The target is an ABM domain-containing protein from the Terrabacteria group: MTATPTGYVTVVWDAKAKAGREDDLKAFITAAVTPSRNDPGNIDYEAHEVEGRPGEFVIYERWETRAHLDAHLAAPRMRELVPQMLELLDGSIEDGIRLLRPFRPAH

The starting design is an 87-residue minibinder: GIKLSKELKEKLEKIGEKVVDEFFRNYDPDKLSQKEIKKILSEIADEFADEVLEAAKNAGPEFLPAIMLFLFVSYVRKAYKKRMAAR

Co-folded model of the target and the binder:
Amino acid sequence: MTATPTGYVTVVWDAKAKAGREDDLKAFITAAVTPSRNDPGNIDYEAHEVEGRPGEFVIYERWETRAHLDAHLAAPRMRELVPQMLELLDGSIEDGIRLLRPFRPAH
Amino acid sequence: GIKLSKELKEKLEKIGEKVVDEFFRNYDPDKLSQKEIKKILSEIADEFADEVLEAAKNAGPEFLPAIMLFLFVSYVRKAYKKRMAAR
Repeated sequence: MTATPTGYVTVVWDAKAKAGREDDLKAFITAAVTPSRNDPGNIDYEAHEVEGRPGEFVIYERWETRAHLDAHLAAPRMRELVPQMLELLDGSIEDGIRLLRPFRPAH
Repeated sequence: GIKLSKELKEKLEKIGEKVVDEFFRNYDPDKLSQKEIKKILSEIADEFADEVLEAAKNAGPEFLPAIMLFLFVSYVRKAYKKRMAAR
């Protein structure tokens, strides 16, 4: 049995609000921070405003394992948020999601 | 971002329309709360999970079942909104 070499998974979510919905998206993201940090396996869940670009946000996430990220996305709470995400976001949900694998310098 | 091919997007849209078709065959949204509509759409969508994952199995180097099912919810919701707007 060969395991994948990474210990944790990094997610970067680039979220841009529809024109006129910038404060609403900020409030939506703010409300998601604590519940996401409480999901099993969450290492980081940090929301950011992009300097100089009102209504653009970056959420940085780390999860101990892929299974933890999968469980987070499968949670009924997360699925129930999708209609509001579609109301507030400029673009599709998937356009903003980047899944990253950490790598290290060789020793 | 996650890159879904045109073909995969079209398949997800088609499957999402099946979910919405089943919803309207069995329910009247005017008699339901928004919370009930979300729940029922999610339950119907779960019936199509295998079809979604089969459609997505060649989606690229990183096949991600949970993320594909999460994204599918958005396709179901978009199909629902389109049908409601056409009423």

The site spans a mostly helical stretch of the target, from Arg66 to Asp95, and the strand carrying Ile97 to Leu99. The binder's third helix lies across target Leu73, Met78, Val82 and Leu86, its second helix faces target Arg79 and Pro83, and its N-terminal loop forms backbone hydrogen bonds with target Glu94 and Ile97.

All structures and binding outcomes here are computed predictions, not measurements. Each trial makes one or two replacements in the parent, the best design so far, and is compared with it.

## Trial 1: positions 2 and 67

After changing isoleucine 2 to leucine and isoleucine 67 to leucine, the predicted affinity is higher. In the binder's N-terminal loop, Leu2 keeps the backbone hydrogen bonds and packing with target Glu94 and Ile97. In the third helix, Leu67 still meets target Leu73 but gives up Ile97 and Leu99. These contacts do not explain the gain, and neither replacement can be credited alone. Both are carried forward.

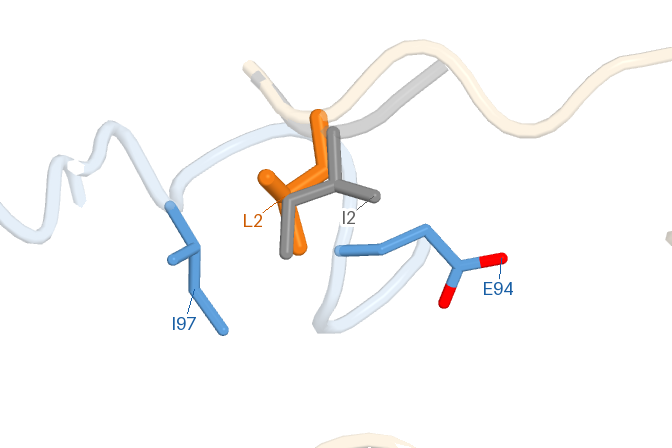
Isoleucine 2 to leucine beside target Glu94 and Ile97, with the old side chain gray, the new one orange and target residues blue. Here and below, any dashes link polar atoms that lie close in one sampled model; a bond that most other predictions lack is treated as absent in the text.

## Trial 2: position 67

With leucine 67 changed to alanine, predicted binding goes down. Packing against target Leu73 disappears, while Ala67 makes a backbone hydrogen bond to target Asp70 and binder Leu2 reaches target Leu99. A methyl group is probably too small to cover this hydrophobic patch. The parent stays.

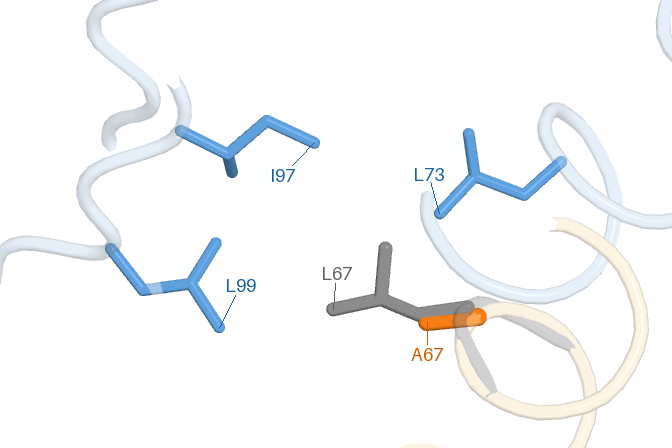
Leucine 67 to alanine, with target Leu73, Ile97 and Leu99.

## Trial 3: positions 70 and 75

The predicted effect of phenylalanine 70 to leucine with tyrosine 75 to phenylalanine is about neutral. In the third helix, Leu70 keeps target Val82 and Ile93 but loses the ring's reach to Met78, Arg79 and Met85. Binder Phe75 lacks the hydroxyl that bonded to target Glu94. The contacts leave unexplained why these losses cost so little, and neither replacement is kept.

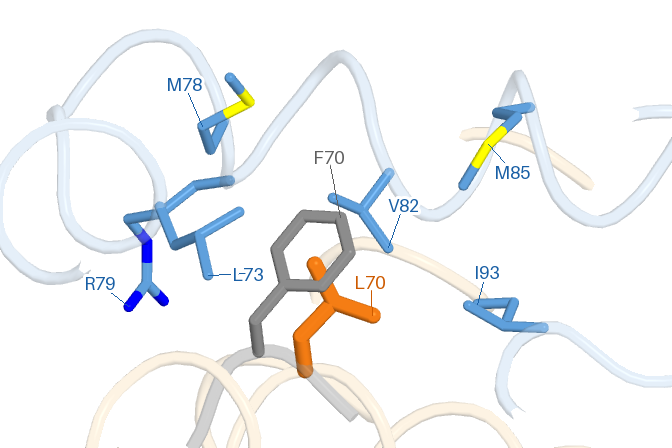
Phenylalanine 70 to leucine, with target Met78, Arg79, Val82, Met85 and Ile93.

## Trial 4: positions 2 and 71

After leucine 2 to lysine and leucine 71 to histidine, the computed affinity is far lower. In the parent, Leu2 rests against target Glu94 and Ile97, and Leu71, in the third helix, against target Ile93 and Glu94. The variant cannot be placed reliably on the target, so its contacts are unknown. Making both hydrophobic positions polar plausibly disrupts this end of the interface.

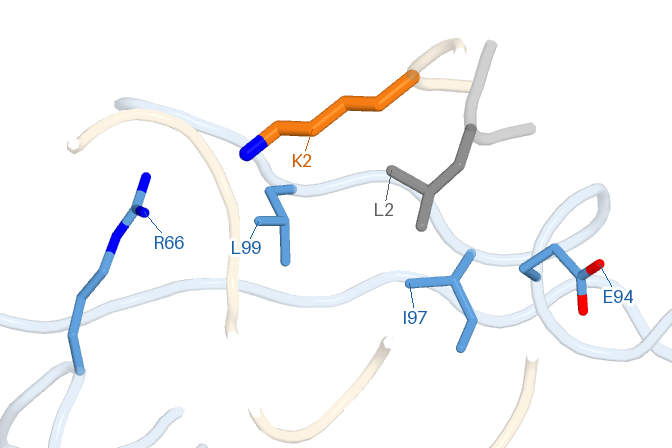
Leucine 2 to lysine, with target Glu94, Ile97 and Leu99.

## Trial 5: position 62

With glutamate 62 changed to aspartate, predicted binding stays about level. The binder's loop glutamate only grazes target Arg66 and Leu99, whereas the shorter aspartate forms a salt bridge with Arg66. Binder Pro61 meanwhile loses its backbone hydrogen bond to that arginine, so the changes may cancel. The parent keeps Glu62.

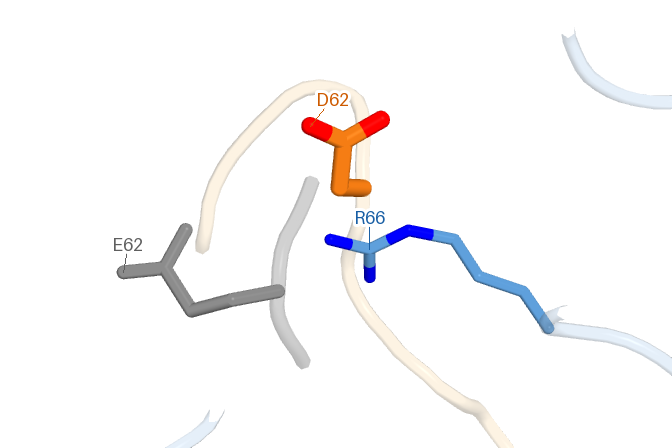
Glutamate 62 to aspartate near target Arg66, with the old binder overlaid on the new pose.

## Trial 6: position 2

The effect of leucine 2 to arginine on modelled binding is negative. Arg2 merely brushes the target, losing the backbone hydrogen bonds and packing with its Glu94 and Ile97. Binder Gly1 also lets go of target Asp95, and binder Ala66 of target Asp70 and Leu73. Despite the acidic residues nearby, a long charged side chain seems less able than leucine to seat the loop.

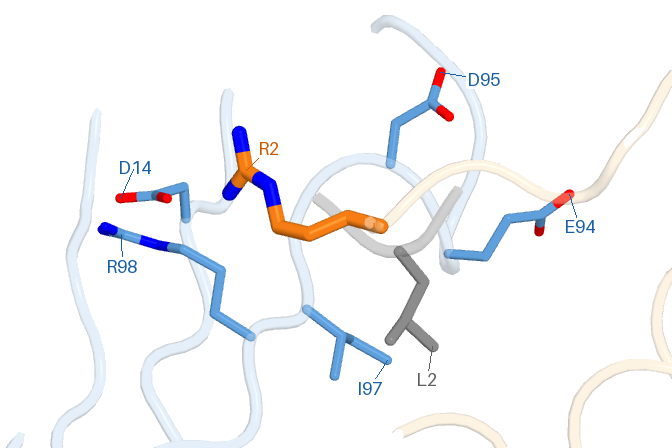
Leucine 2 to arginine, with target Glu94, Asp95, Ile97 and Arg98.

## Trial 7: positions 61 and 74

After proline 61 to glutamine and serine 74 to tyrosine, the expected affinity is lower. The binder's loop loses the backbone hydrogen bond from position 61 to target Arg66. In the third helix, Tyr74 touches target Leu86, as serine did. New contacts from binder Leu67 to target Leu99 and from binder Arg77 to the backbone of target Leu86 do not compensate. Lost proline rigidity or added tyrosine bulk could be responsible.

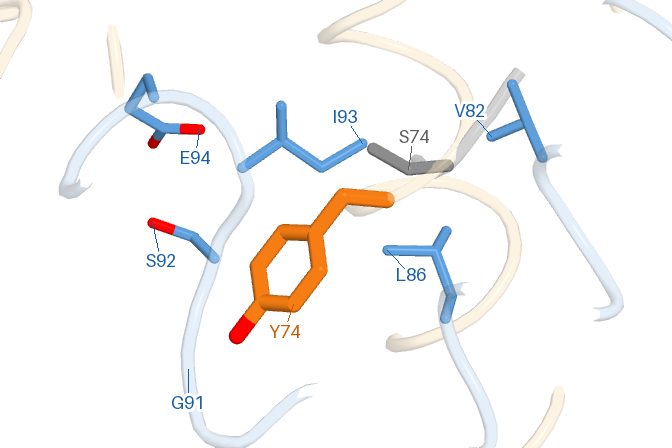
Serine 74 to tyrosine, with target Val82, Leu86, Ile93 and Glu94.

## Trial 8: position 64

With leucine 64 changed to serine, predicted binding goes up sharply. This loop leucine lay against target Arg66, Leu69 and Asp70, whereas serine hydrogen bonds to Arg66 and Asp70. A small hydroxyl group probably suits these charged neighbours better than a hydrocarbon that screens them from water.

The surroundings adjust too. Binder Glu62 takes over from Pro61 in bonding to target Arg66, binder Leu2 gains target Leu99, and binder Ala66 loses its hydrogen bond to target Asp70 and its contact with Leu73. This variant becomes the parent.

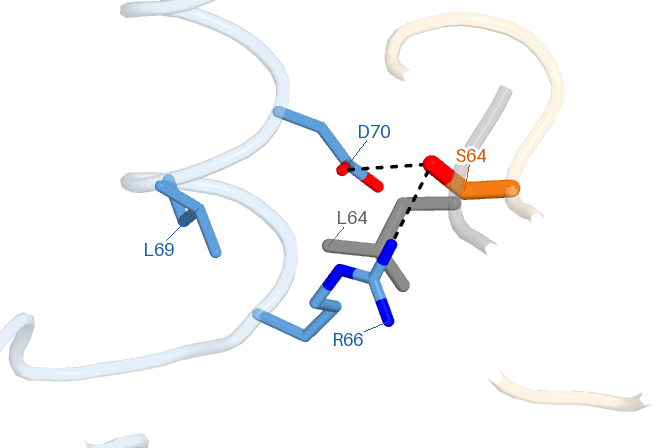
Leucine 64 to serine, with target Arg66, Leu69 and Asp70.

## Trial 9: positions 2 and 77

The predicted effect of leucine 2 to tyrosine with arginine 77 to valine is negative. Tyr2 lies along target Ile97 to Leu99 and bonds to the backbone of Leu99, but leaves Glu94. In the third helix, Val77 retains contact with target Pro83 and Leu86. Binder Ser42 gains a hydrogen bond to target Arg79, while binder Lys81 loses its salt bridge to target Glu87. Either loss may contribute.

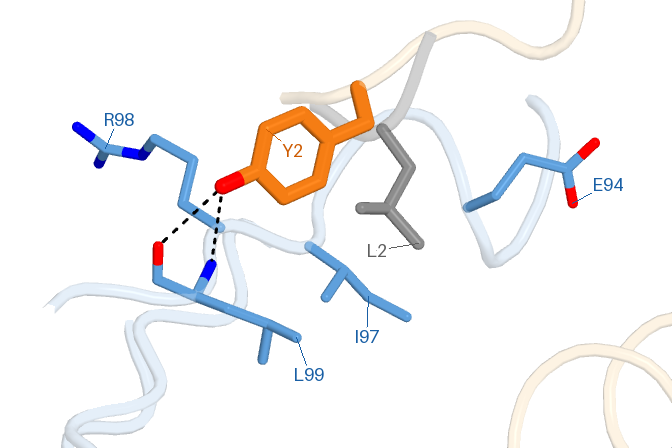
Leucine 2 to tyrosine, with target Glu94, Ile97, Arg98 and Leu99.

## Trial 10: positions 38 and 64

After lysine 38 to leucine and serine 64 to tryptophan, the computed affinity is lower. Leu38, in the second helix, still touches target Pro83. Binder Trp64 spreads over target Arg66, Leu69 and Leu99 and bonds to Asp70, but neither it nor binder Glu62 hydrogen bonds to Arg66. Binder Leu2 and Lys81 lose target Leu99 and Glu87, respectively. This fits a preference for a small polar residue at 64, though position 38 may share the cost.

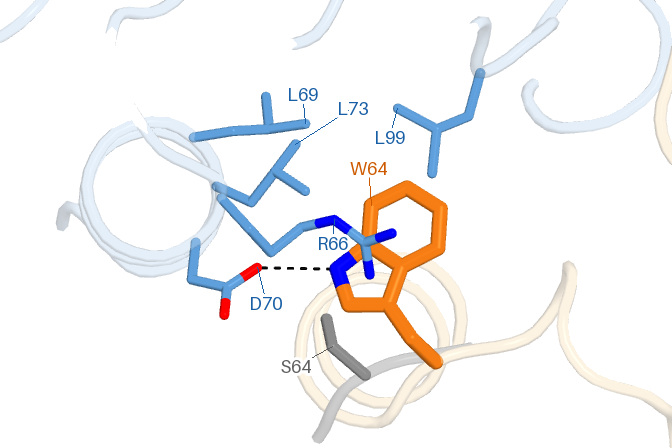
Serine 64 to tryptophan, with target Arg66, Leu69, Asp70 and Leu99.

## Trial 11: positions 74 and 77

With serine 74 to glycine and arginine 77 to isoleucine, modelled binding hardly moves. Gly74 only skims target Val82 and Leu86, while Ile77 preserves arginine's packing against target Pro83 and Leu86. Binder Ser42 gains hydrogen bonding to target Arg79, perhaps offsetting the looser fit at 74. The parent is unchanged.

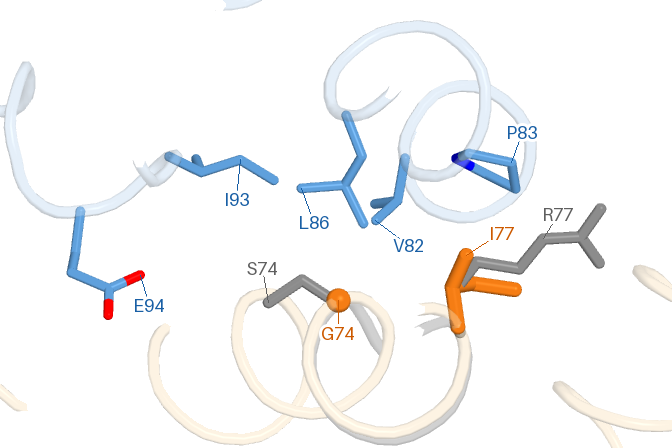
Serine 74 to glycine and arginine 77 to isoleucine, with target Val82, Pro83 and Leu86.

## Trial 12: positions 38 and 67

The effect of lysine 38 to tyrosine with leucine 67 to glutamate on predicted binding is strongly negative. The parent's Lys38 meets target Pro83 and its Leu67 meets target Leu73, but the variant yields no trustworthy bound structure to compare. Burying a carboxylate against a hydrophobic surface is costly, making Glu67 the likelier cause, although the tyrosine cannot be excluded.

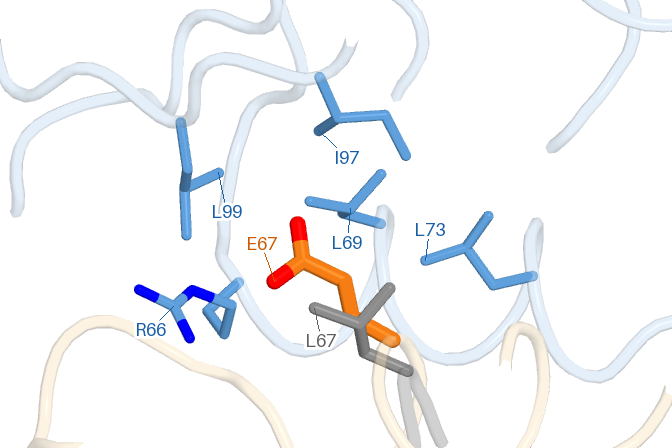
Leucine 67 to glutamate, with target Leu69, Leu73, Ile97 and Leu99.

## Trial 13: positions 38 and 42

After lysine 38 to aspartate and serine 42 to isoleucine, the predicted affinity is higher. Both sit in the second helix. Asp38 stays against target Pro83, and where Ser42 had no lasting contact, Ile42 leans on target Arg79 and Glu80, probably using the nonpolar stems of their side chains. Binder Arg77 also gains a salt bridge with target Glu87. The replacements share the credit, and both enter the new parent.

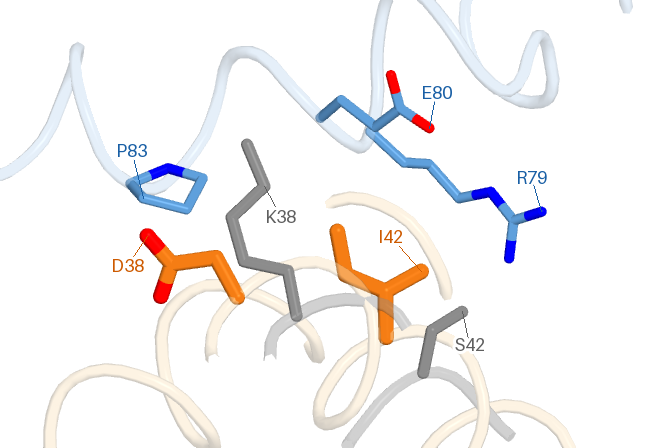
Lysine 38 to aspartate and serine 42 to isoleucine, with target Arg79, Glu80 and Pro83.

## Trial 14: positions 42 and 66

With isoleucine 42 to valine and alanine 66 to isoleucine, expected binding drops steeply. The shorter Val42 loses target Glu80 and scarcely reaches Arg79. In the third helix, Ile66 adds target Leu73 and Ala74 to alanine's contact with Asp70. Binder Lys78 gains target Leu86, but binder Phe70 loses target Met85. Bulk at 66 may shift the helix just as support at 42 weakens, so added contacts need not mean a better fit.

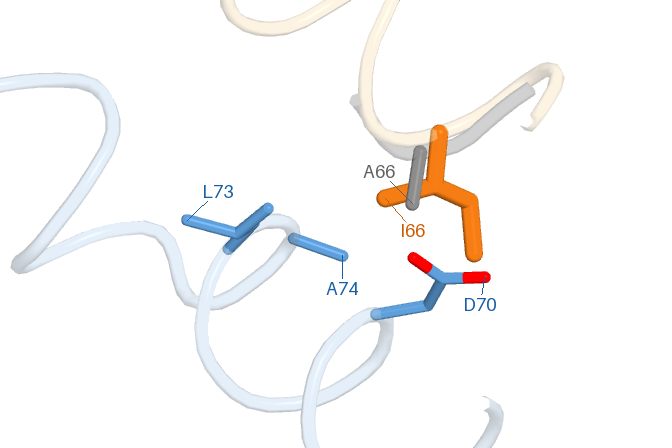
Alanine 66 to isoleucine, with target Asp70, Leu73 and Ala74.

## Trial 15: positions 1 and 39

The computed effect of glycine 1 to arginine with lysine 39 to arginine is roughly neutral. Arg1 bonds to the backbone of target Asp95, as glycine did, and adds a salt bridge to target Asp14. In the second helix, Arg39 turns a faint contact with target Glu80 into a salt bridge. However, Arg1 approaches the like charge of target Arg98, and binder Leu2 loses its backbone bond to target Glu94. Gains and costs may balance, and the parent stays.

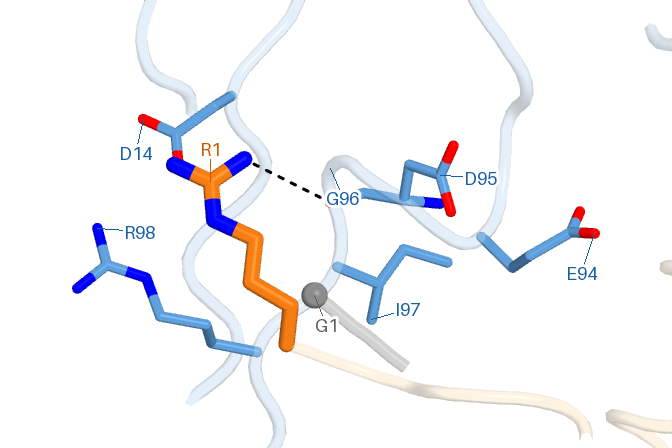
Glycine 1 to arginine, with target Asp14, Glu94, Asp95 and Arg98.

## Trial 16: positions 2 and 66

After leucine 2 to phenylalanine and alanine 66 to asparagine, the modelled affinity is lower. Phe2 keeps leucine's packing partners but loses the backbone hydrogen bond to target Glu94. Binder Asn66 adds a bond to the backbone of target Asp70 and a contact with Ala74. Both positions may have limited room, though their effects cannot be separated.

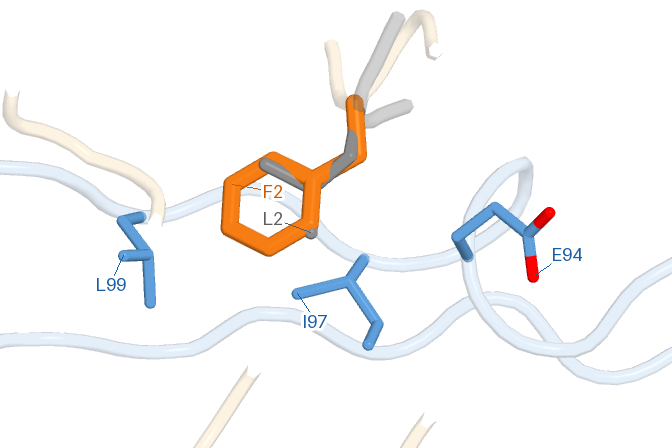
Leucine 2 to phenylalanine, with target Glu94, Ile97 and Leu99.

## Trial 17: position 77

With arginine 77 changed to lysine, predicted binding essentially stays put. Lys77 still rests on target Pro83 and Leu86 but lacks the salt bridge to Glu87. Binder Val73 gains target Pro83, while binder Phe70 loses target Met85. The salt bridge from position 77 therefore appears dispensable. The parent keeps Arg77.

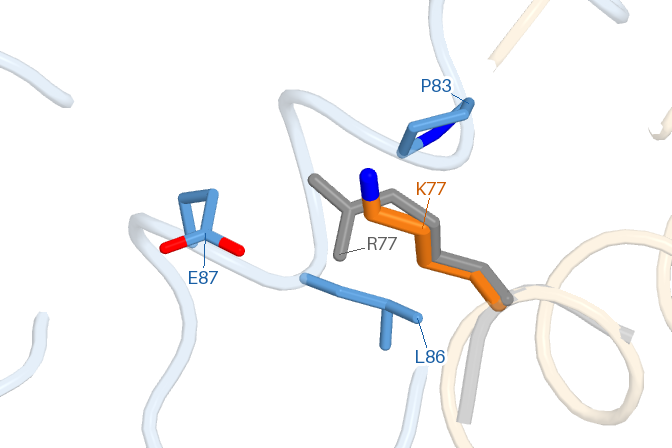
Arginine 77 to lysine, with target Pro83, Leu86 and Glu87.

## Trial 18: positions 2 and 4

The predicted effect of leucine 2 to lysine with leucine 4 to valine is negative. Lys2 gives up the backbone bonds and packing with target Glu94 and Ile97, and only grazes Asp95, which also loses its bond to binder Gly1. In the same loop, Val4 still touches target Glu94, now joined by binder Lys3. The resemblance to the arginine variant suggests that charge at position 2 unseats the loop.

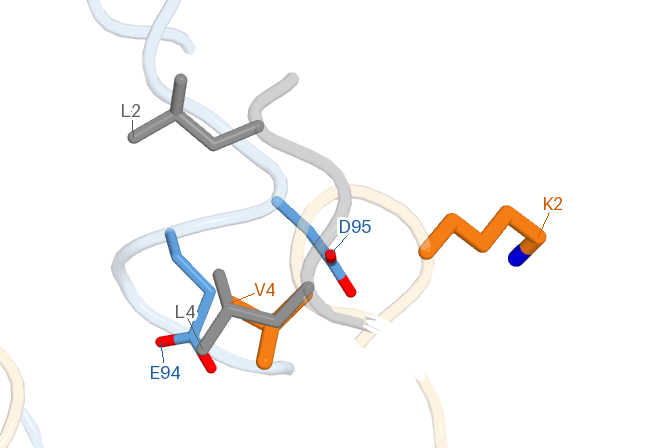
Leucine 2 to lysine and leucine 4 to valine near target Glu94 and Asp95, with the old binder overlaid on the new pose.

## What the predictions favor

The best design overall comes from trial 13: GLKLSKELKEKLEKIGEKVVDEFFRNYDPDKLSQKEIDKILIEIADEFADEVLEAAKNAGPEFSPALMLFLFVSYVRKAYKKRMAAR

It carries isoleucine 2 to leucine, lysine 38 to aspartate, serine 42 to isoleucine, leucine 64 to serine and isoleucine 67 to leucine. Its interface is confidently modelled, and it is predicted to bind far better than the start.

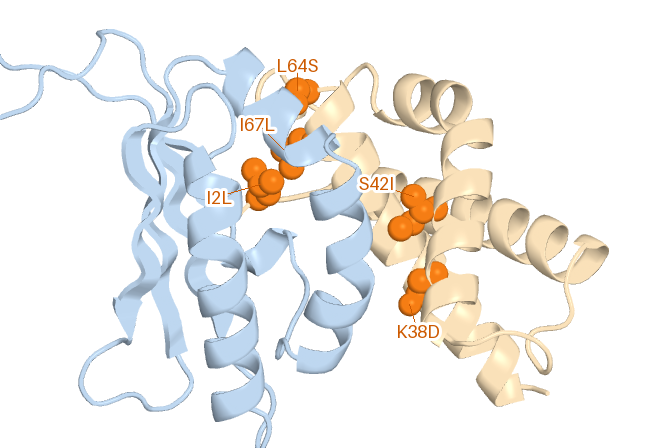
The whole final complex, with the target pale blue, the binder pale orange and side chains that differ from the start as orange spheres.

The predictions favor a hydrophobic face on the binder's third helix, with Leu67, Phe70, Leu71 and Val73 covering target Leu73, Met78, Val82, Met85 and Ile93. They also favor leucine at binder position 2, its backbone paired with target Glu94 and Ile97. The clearest single gain is a small hydrogen-bonding residue, serine, at position 64 beside target Arg66 and Asp70. In the second helix, Ile42 and Asp38 are favored as a pair, against target Arg79, Glu80 and Pro83. Binder position 77 accepts several side chains that reach target Pro83 and Leu86, and extra salt bridges at the edge bring no clear predicted benefit.

Single replacements argue against arginine at binder position 2 and alanine at 67. With less certainty, paired replacements argue against lysine or aromatic rings at 2, polar or charged residues at 67 and 71, bulk at 64, 66 and 74, a shorter side chain at 42, and losing the proline at 61.